A binder for this site on Endonuclease III has to cover a patch of aromatic and aliphatic side chains while accommodating the acidic residues and exposed backbone around it. Burying nonpolar surface is favorable, but polar groups stripped of water need new partners. Nothing here was measured: every structure and outcome was computed.

Target sequence: MLEQHNGEVPEDRAALEALPGVGRKTANVVLNTAFGWPTIAVDTHIFRVCNRTQFAPGKNVEQVEEKLLKVVPAEFKVDCHHWLILHGRYTCIARKPRCGSCIIEDLCEYKEKVDI

Starting binder: GRSEEEVEERMARRLSGKARRVFEKAMRIARERGGSAESFMRILARLIEEEVEEEEEVMELKPALFYFYLHINR

Folding the sequences together gives this model.
Amino acid sequence: MLEQHNGEVPEDRAALEALPGVGRKTANVVLNTAFGWPTIAVDTHIFRVCNRTQFAPGKNVEQVEEKLLKVVPAEFKVDCHHWLILHGRYTCIARKPRCGSCIIEDLCEYKEKVDI
Amino acid sequence: GRSEEEVEERMARRLSGKARRVFEKAMRIARERGGSAESFMRILARLIEEEVEEEEEVMELKPALFYFYLHINR
């Protein structure tokens, strides 16, 4: 496993995923465990919020996570998934987003805003 | 479209009274110091740490700071 890297674990997600039996989830665990990389778990709420607002657009949860990790500063990486999930669950609702009371409505690039 | 100052003002109007006052204080201090978005964010982060005692206001202000950061860095 480690011969291509002189017995060292590569600090690179793509390099880890190239190893046999190592998928994205395993690579993220290794990066967190070996190098202290924070991760931002992206669920359906975060996916919707990030794509509607255009803060971190992606065609799947992996692309959204990758973009968030690049732009979110270290001090927010632990808490921001919490804030994004709550926003998606209670404000930026899948069926009918509550854009009229959304604190980030003015930042949001969603083209189908309601109640504004 | 909108200027960073206009975005800040509109965001402030969506905050609760106490959180709004802290947010607006950061806006005023930043404007006195040249008005950059980076300056505003540093000042707001400092005020949250130094002047906000209630967790309820922290939980409103920290997400607002985070979203503004995402906005200026996308």
């Amino acid at each position: 496993m480690l011969e291509q890297h002189n017995g060292e674990v590569p600090e690179d997600r793509a390099a880890l995923e190239a190893l046999p039996g190592v998928g994205r989830k395993t690579a993220n665990v290794v990066l967190n465990t070996a190098f202290g990389w924070p991760t931002i778990a992206v669920d359906t709420h975060i996916f919707r919020v990030c794509n509607r607002t255009q803060f971190a657009p992606g065609k799947n949860v992996e692309q959204v996570e990758e973009k968030l990790l690049k732009v979110v500063p270290a001090e927010f990486k632990v808490d921001c998934h919490h804030w994004l999930i709550l926003h998606g669950r209670y404000t930026c609702i899948a069926r009918k987003p509550r854009c009229g009371s959304c604190i980030i409505e003015d930042l949001c690039e969603y083209k189908e805003k309601v109640d504004i | 479209g909108r200027s960073e100052e206009e975005v800040e003002e509109r965001m402030a109007r969506r905050l609760s009274g106490k959180a709004r006052r802290v947010f607006e204080k950061a806006m005023r201090i930043a404007r006195e110091r040249g008005g950059s978005a980076e300056s505003f964010m540093r000042i707001l982060a400092r005020l949250i740490e130094e002047e906000v005692e209630e967790e309820e206001e922290v939980m409103e202000l920290k997400p607002a700071l985070f979203y503004f950061y995402l906005h200026i860095n996308r």

Initially, the binder's fourth helix laid Phe66, Tyr67 and Leu70 across the patch containing target Phe55, Phe76, Trp83 and Leu84. Binder Arg2, in the opening loop, and Arg10, in the first helix, formed salt bridges with target Asp106. All swaps were in the binder, and each variant was compared with the parent sequence, meaning the best design up to that point.

The first variant, R14K, F66M, Y69D and R74Q, ranked worse. Lys14, in the first helix, hydrogen-bonded to the target backbone at Cys102 instead of Gly100, and Met66 lacked phenylalanine's contacts with target Val72 and Leu84. At the binder's tail, neutral Gln74 gave up backbone hydrogen bonds and a salt bridge to target Glu109. Any of these losses could have contributed.

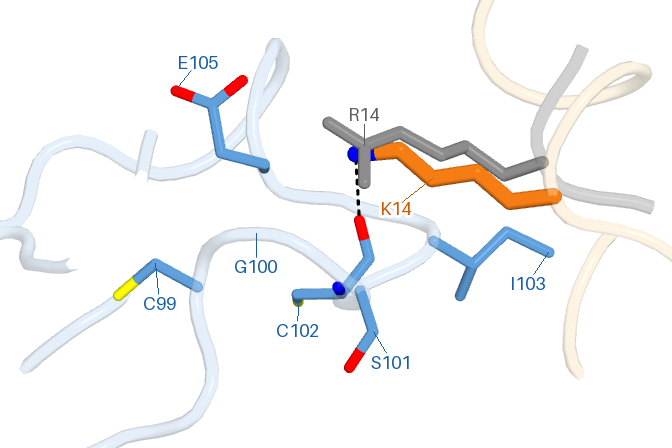
R14K near target Gly100, Cys102 and Ile103, with the old side chain gray, the new one orange and target residues blue. Dashes in these pictures mark polar contacts in a single prediction; the discussion ignores those that don't recur across predictions.

With K62E and P63M, the design was predicted to bind far more weakly. Both fourth-helix positions still touched target Trp83, but Glu62 brought a negative charge close to target Asp79, suggesting repulsion as one cause.

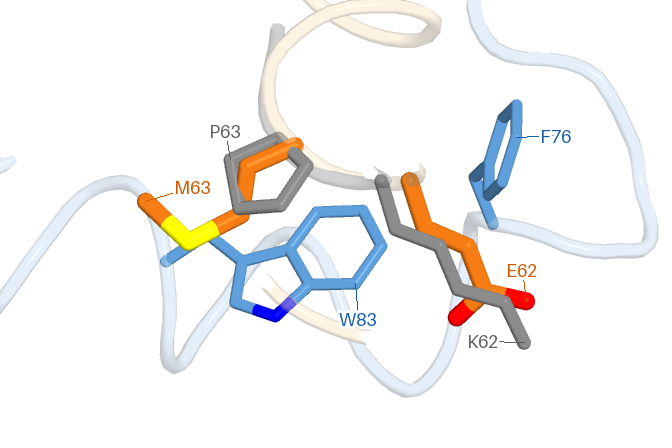
K62E and P63M beside target Phe76 and Trp83.

Pairing F66M with L70H ranked far worse. In the parent sequence, Phe66 sat in the nonpolar patch and Leu70 rested on target Phe55. The variant could not be placed reliably on the target, leaving no new contacts to interpret.

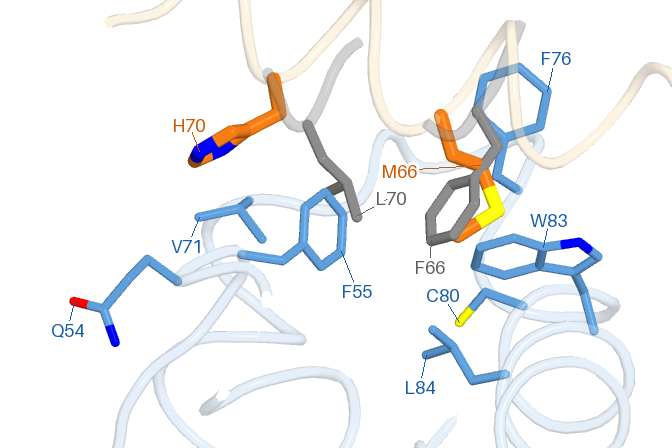
F66M and L70H with target Phe55, Val71, Phe76 and Trp83.

K62R with F66M also ranked far worse. Arg62 gained a salt bridge to target Asp79, but Met66 lost target Val72 and Leu84, and binder Tyr67 lost its hydrogen bond to the backbone of target Trp83. An added charge pair did not guarantee a better design.

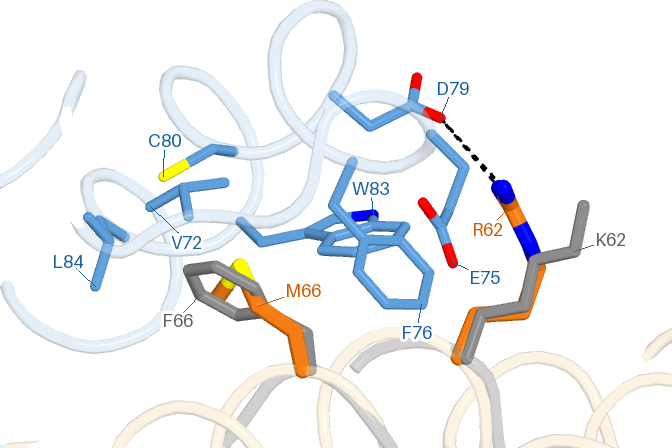
F66M and K62R among target Phe76, Asp79, Cys80 and Trp83.

The F66T and Y69S variant was predicted to bind much more weakly. Small, polar Thr66 reached only target Cys80, while Ser69 touched target Phe76 instead of Pro73. Removing both rings from the fourth helix probably left the patch poorly covered.

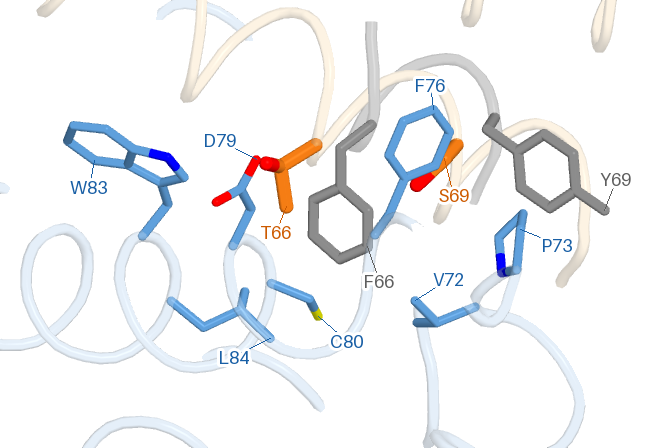
F66T and Y69S near target Pro73, Phe76 and Cys80.

Together, R10Q, L65I, F66L and R74P ranked far worse. They removed charges that had paired with target Asp106 and Glu109 and reshaped the side chains against target Phe76. No dependable model of the complex emerged to show which mattered.

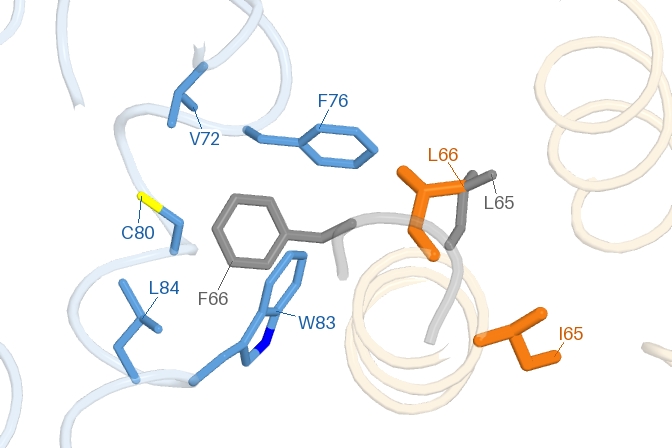
F66L and L65I, overlaid on the parent's pose, near target Phe76 and Trp83.

L15M with F66M ranked better and became the parent sequence. Position 15, in a binder loop, had no lasting target contact before or after. Met66 touched target Phe76, Cys80 and Trp83, again covering less than phenylalanine had. Elsewhere, binder Leu70 gained target Val71 and Val72, and binder Arg14 traded its hydrogen bond to target Gly100 for a salt bridge with Glu105. These shifts may have helped, but F66M had also appeared in poorer variants, and the contacts did not clearly explain the difference.

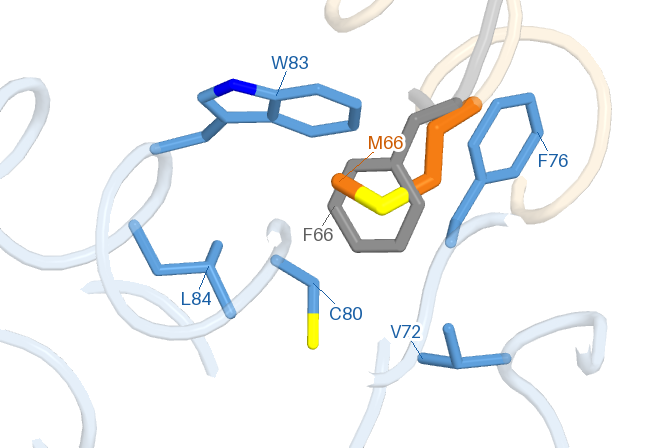
F66M amid target Val72, Phe76, Cys80, Trp83 and Leu84.

The variant carrying K62R, P63F, Y67F and L70H was predicted to bind more tightly, and all four swaps joined the parent sequence. Where Pro63 had touched only target Trp83, Phe63 also reached Leu84, His87, Ile103 and Ile104. A broad ring plausibly suited this largely nonpolar surface, and replacing proline may have steadied the helix.

Phe67 kept tyrosine's packing and added target Thr53. Dropping the hydroxyl probably cost little, since Tyr67's hydrogen bond was already absent in the preceding design. Arg62 added target Phe76, while His70 retained target Phe55 and Val71. No swap could be credited alone.

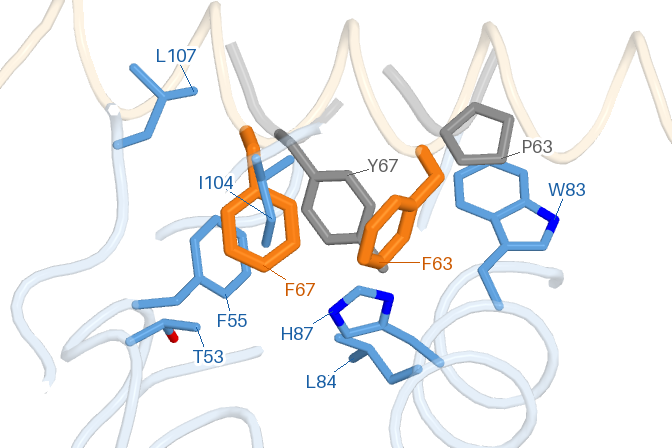
Y67F and P63F with target Phe55, Trp83, Leu84, His87 and Ile104.

R2Q combined with R10Y ranked far worse. Both arginines had paired with target Asp106, and Arg10 by now with Glu105 too, whereas neither neutral replacement held a stable contact. This acidic edge appeared to favor positive partners.

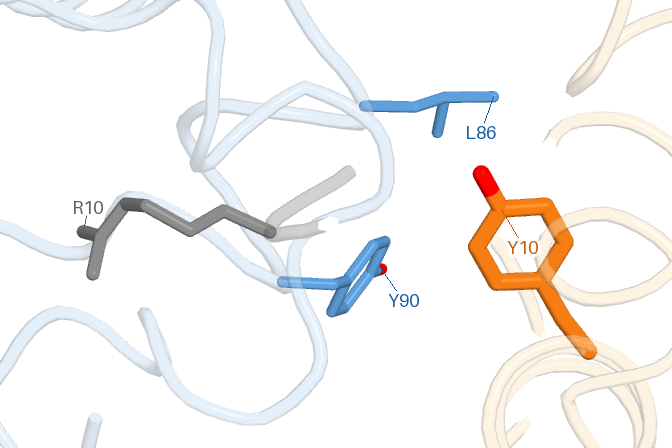
R10Y, with the parent overlaid on the variant's pose, near target Leu86 and Tyr90.

Introducing E4P and F63M gave a design predicted to bind more weakly. Met63 kept target Trp83, His87 and Ile103 but lost Leu84 and Ile104, suggesting a poorer fit than the ring's. Binder position 4 made no persistent contact either way, though proline could have affected the first helix.

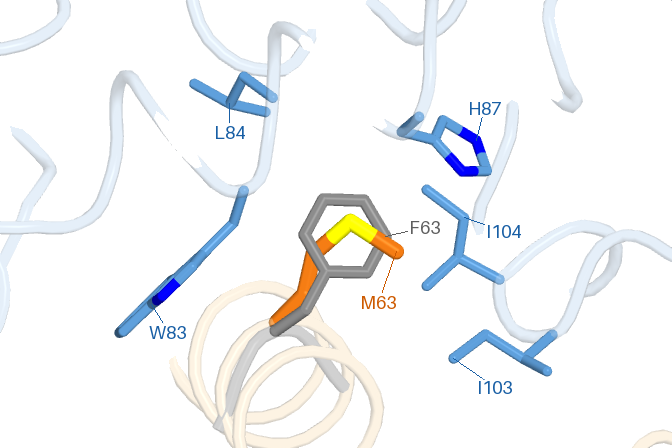
F63M against target Trp83, Leu84, His87, Ile103 and Ile104.

M11I and F63I ranked far worse. Ile11, in the first helix, still met target Leu107, and Ile63 kept all of phenylalanine's partners, so those contacts did not explain the drop. Isoleucine branches close to the backbone and may have suited these helices less well. Binder Arg10 also lost its salt bridge to target Glu105.

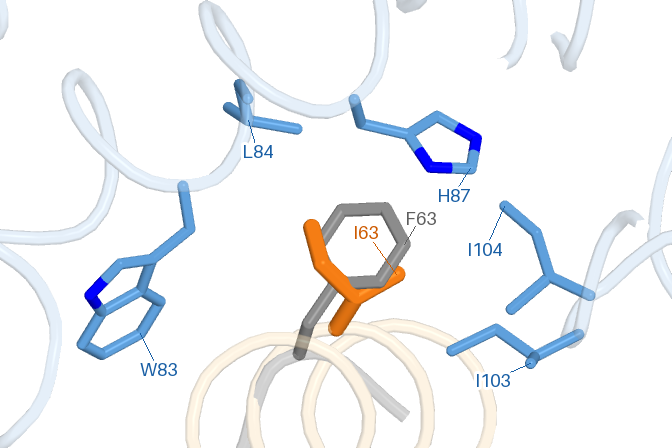
F63I with target Trp83, Leu84, His87, Ile103 and Ile104.

With F63M and M66F, predicted binding was much weaker. In the parent sequence, Met66 now spanned target Phe55, Val72, Phe76, Cys80, Trp83 and Leu84. The restored Phe66 shifted toward target Pro73 and lost Cys80, Trp83 and Leu84, while Met63 left target Leu84, His87, Ile103 and Ile104. Exchanging ring and flexible chain preserved composition but changed the packing, suggesting that their placement mattered.

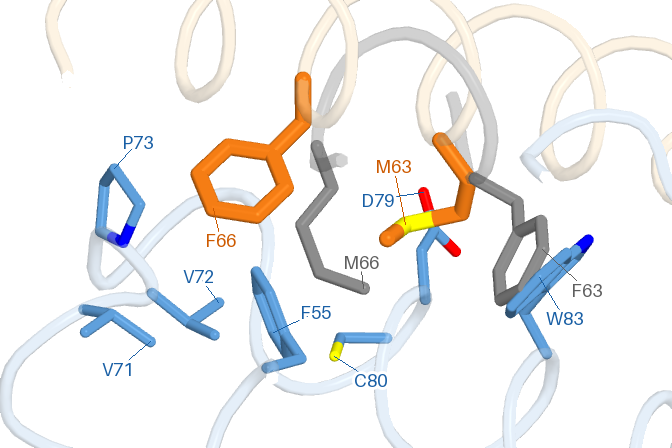
M66F and F63M near target Phe55, Pro73, Cys80 and Trp83.

A variant with R14Q, R62I, F63L and M66E ranked far worse. Arg14 had bonded to target Gly100, Cys102 and Glu105, and the other three residues had flanked target Trp83. Burying glutamate in place of Met66 would probably be costly, but the variant's placement was too uncertain to tell.

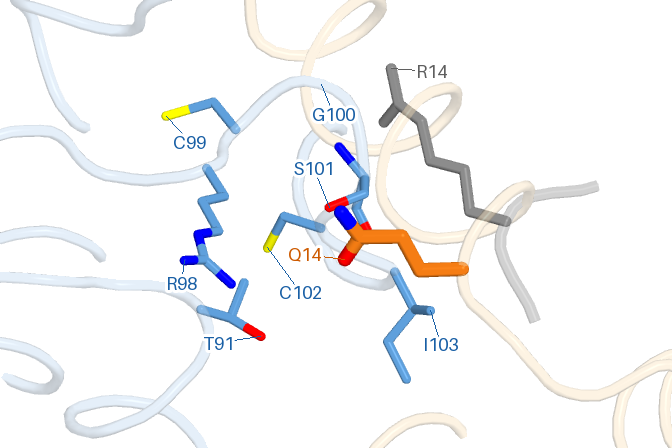
R14Q, overlaid on the parent's pose, beside target Gly100, Cys102 and Ile103.

R2L plus R62M ranked worse. Met62 preserved the contacts with target Phe76 and Trp83, but Leu2 surrendered the salt bridge to target Asp106 and only grazed Leu107. Binder Arg10 also lost its pairing with target Glu105, making the acidic edge the likelier source of the decline.

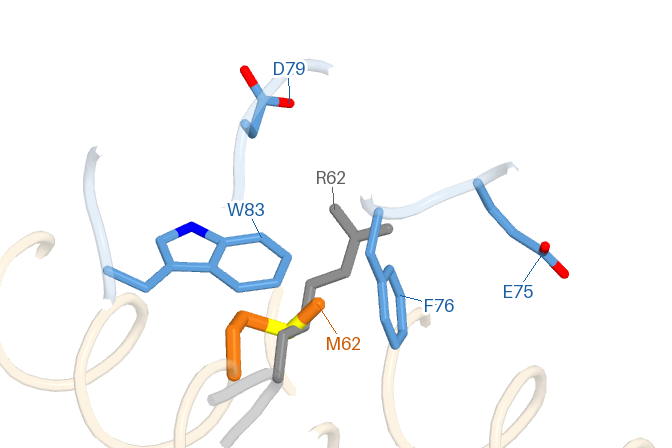
R62M near target Glu75, Phe76, Asp79 and Trp83.

The combination of R62S, A64V, M66K and F67L was predicted to bind far more weakly. Ala64 had only brushed target Ile103, but the other positions had covered the nonpolar patch. Shrinking two and charging the third may have spoiled that cover, although no trustworthy bound arrangement was found.

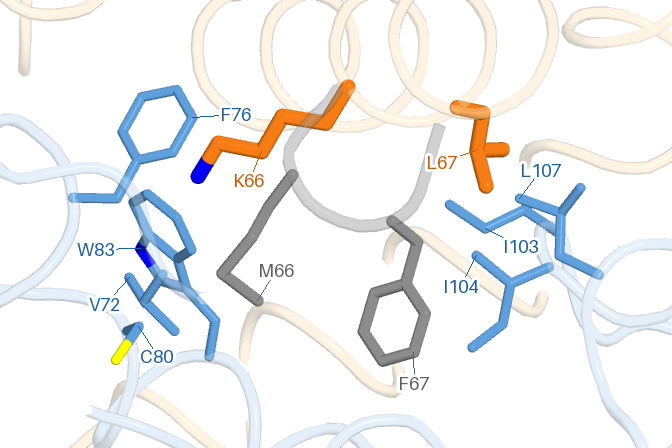
M66K and F67L, overlaid on the parent's pose, with target Phe76, Trp83 and Ile104.

R2Y with F67L ranked far worse. Tyr2 only skimmed target Asp106, without a salt bridge, and the smaller Leu67 kept target Phe55 and Ile104 but lost Thr53 and Leu84. Binder Phe63 lost target Leu84 as well, so both charge pairing and packing probably suffered.

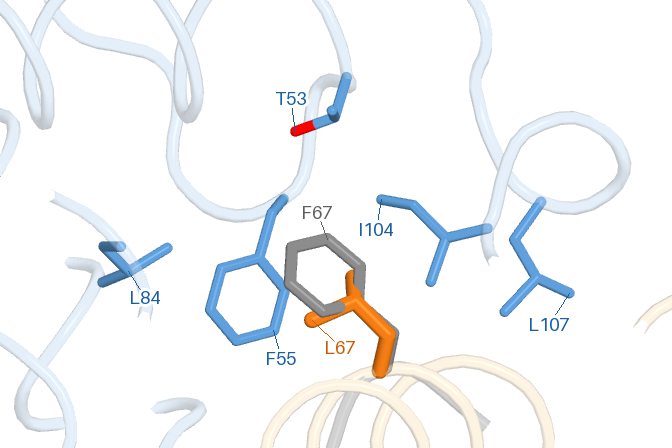
F67L among target Thr53, Phe55, Leu84, Ile104 and Leu107.

The best design overall carried L15M, K62R, P63F, F66M, Y67F and L70H. It ranked better than the start, and its interface was predicted with confidence.

Final binder: GRSEEEVEERMARRMSGKARRVFEKAMRIARERGGSAESFMRILARLIEEEVEEEEEVMELRFALMFFYHHINR

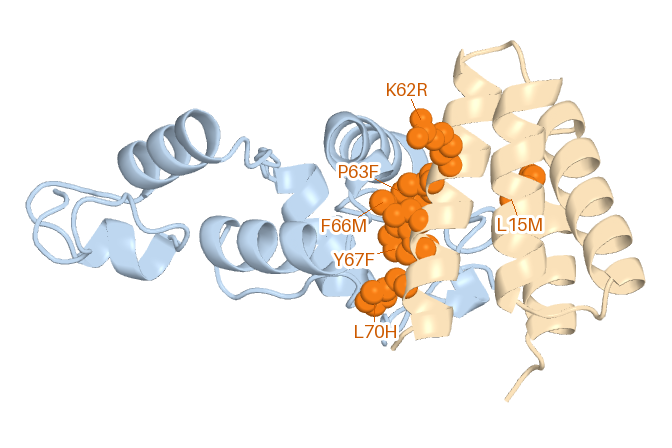
The whole final complex, with the target pale blue, the binder pale orange and side chains that differ from the start as orange spheres.

The predictions favored a nonpolar face on the binder's fourth helix: phenylalanine at 63 against target Trp83, His87 and Ile103, phenylalanine at 67 against target Phe55 and Leu84, and, alongside those rings, flexible methionine at 66 reaching target Phe76 and Cys80. Around this core, they favored binder arginines at 2, 10 and 14 for target Glu105, Asp106 and the nearby loop backbone, with binder Arg74 retained opposite target Glu109.

Since swaps always came in groups, these preferences remain inferences. The changes to avoid appeared to be neutralizing those arginines, placing an acid beside target Asp79, putting a small polar or charged residue at binder position 66, and replacing the rings at 63 and 67 with aliphatic side chains.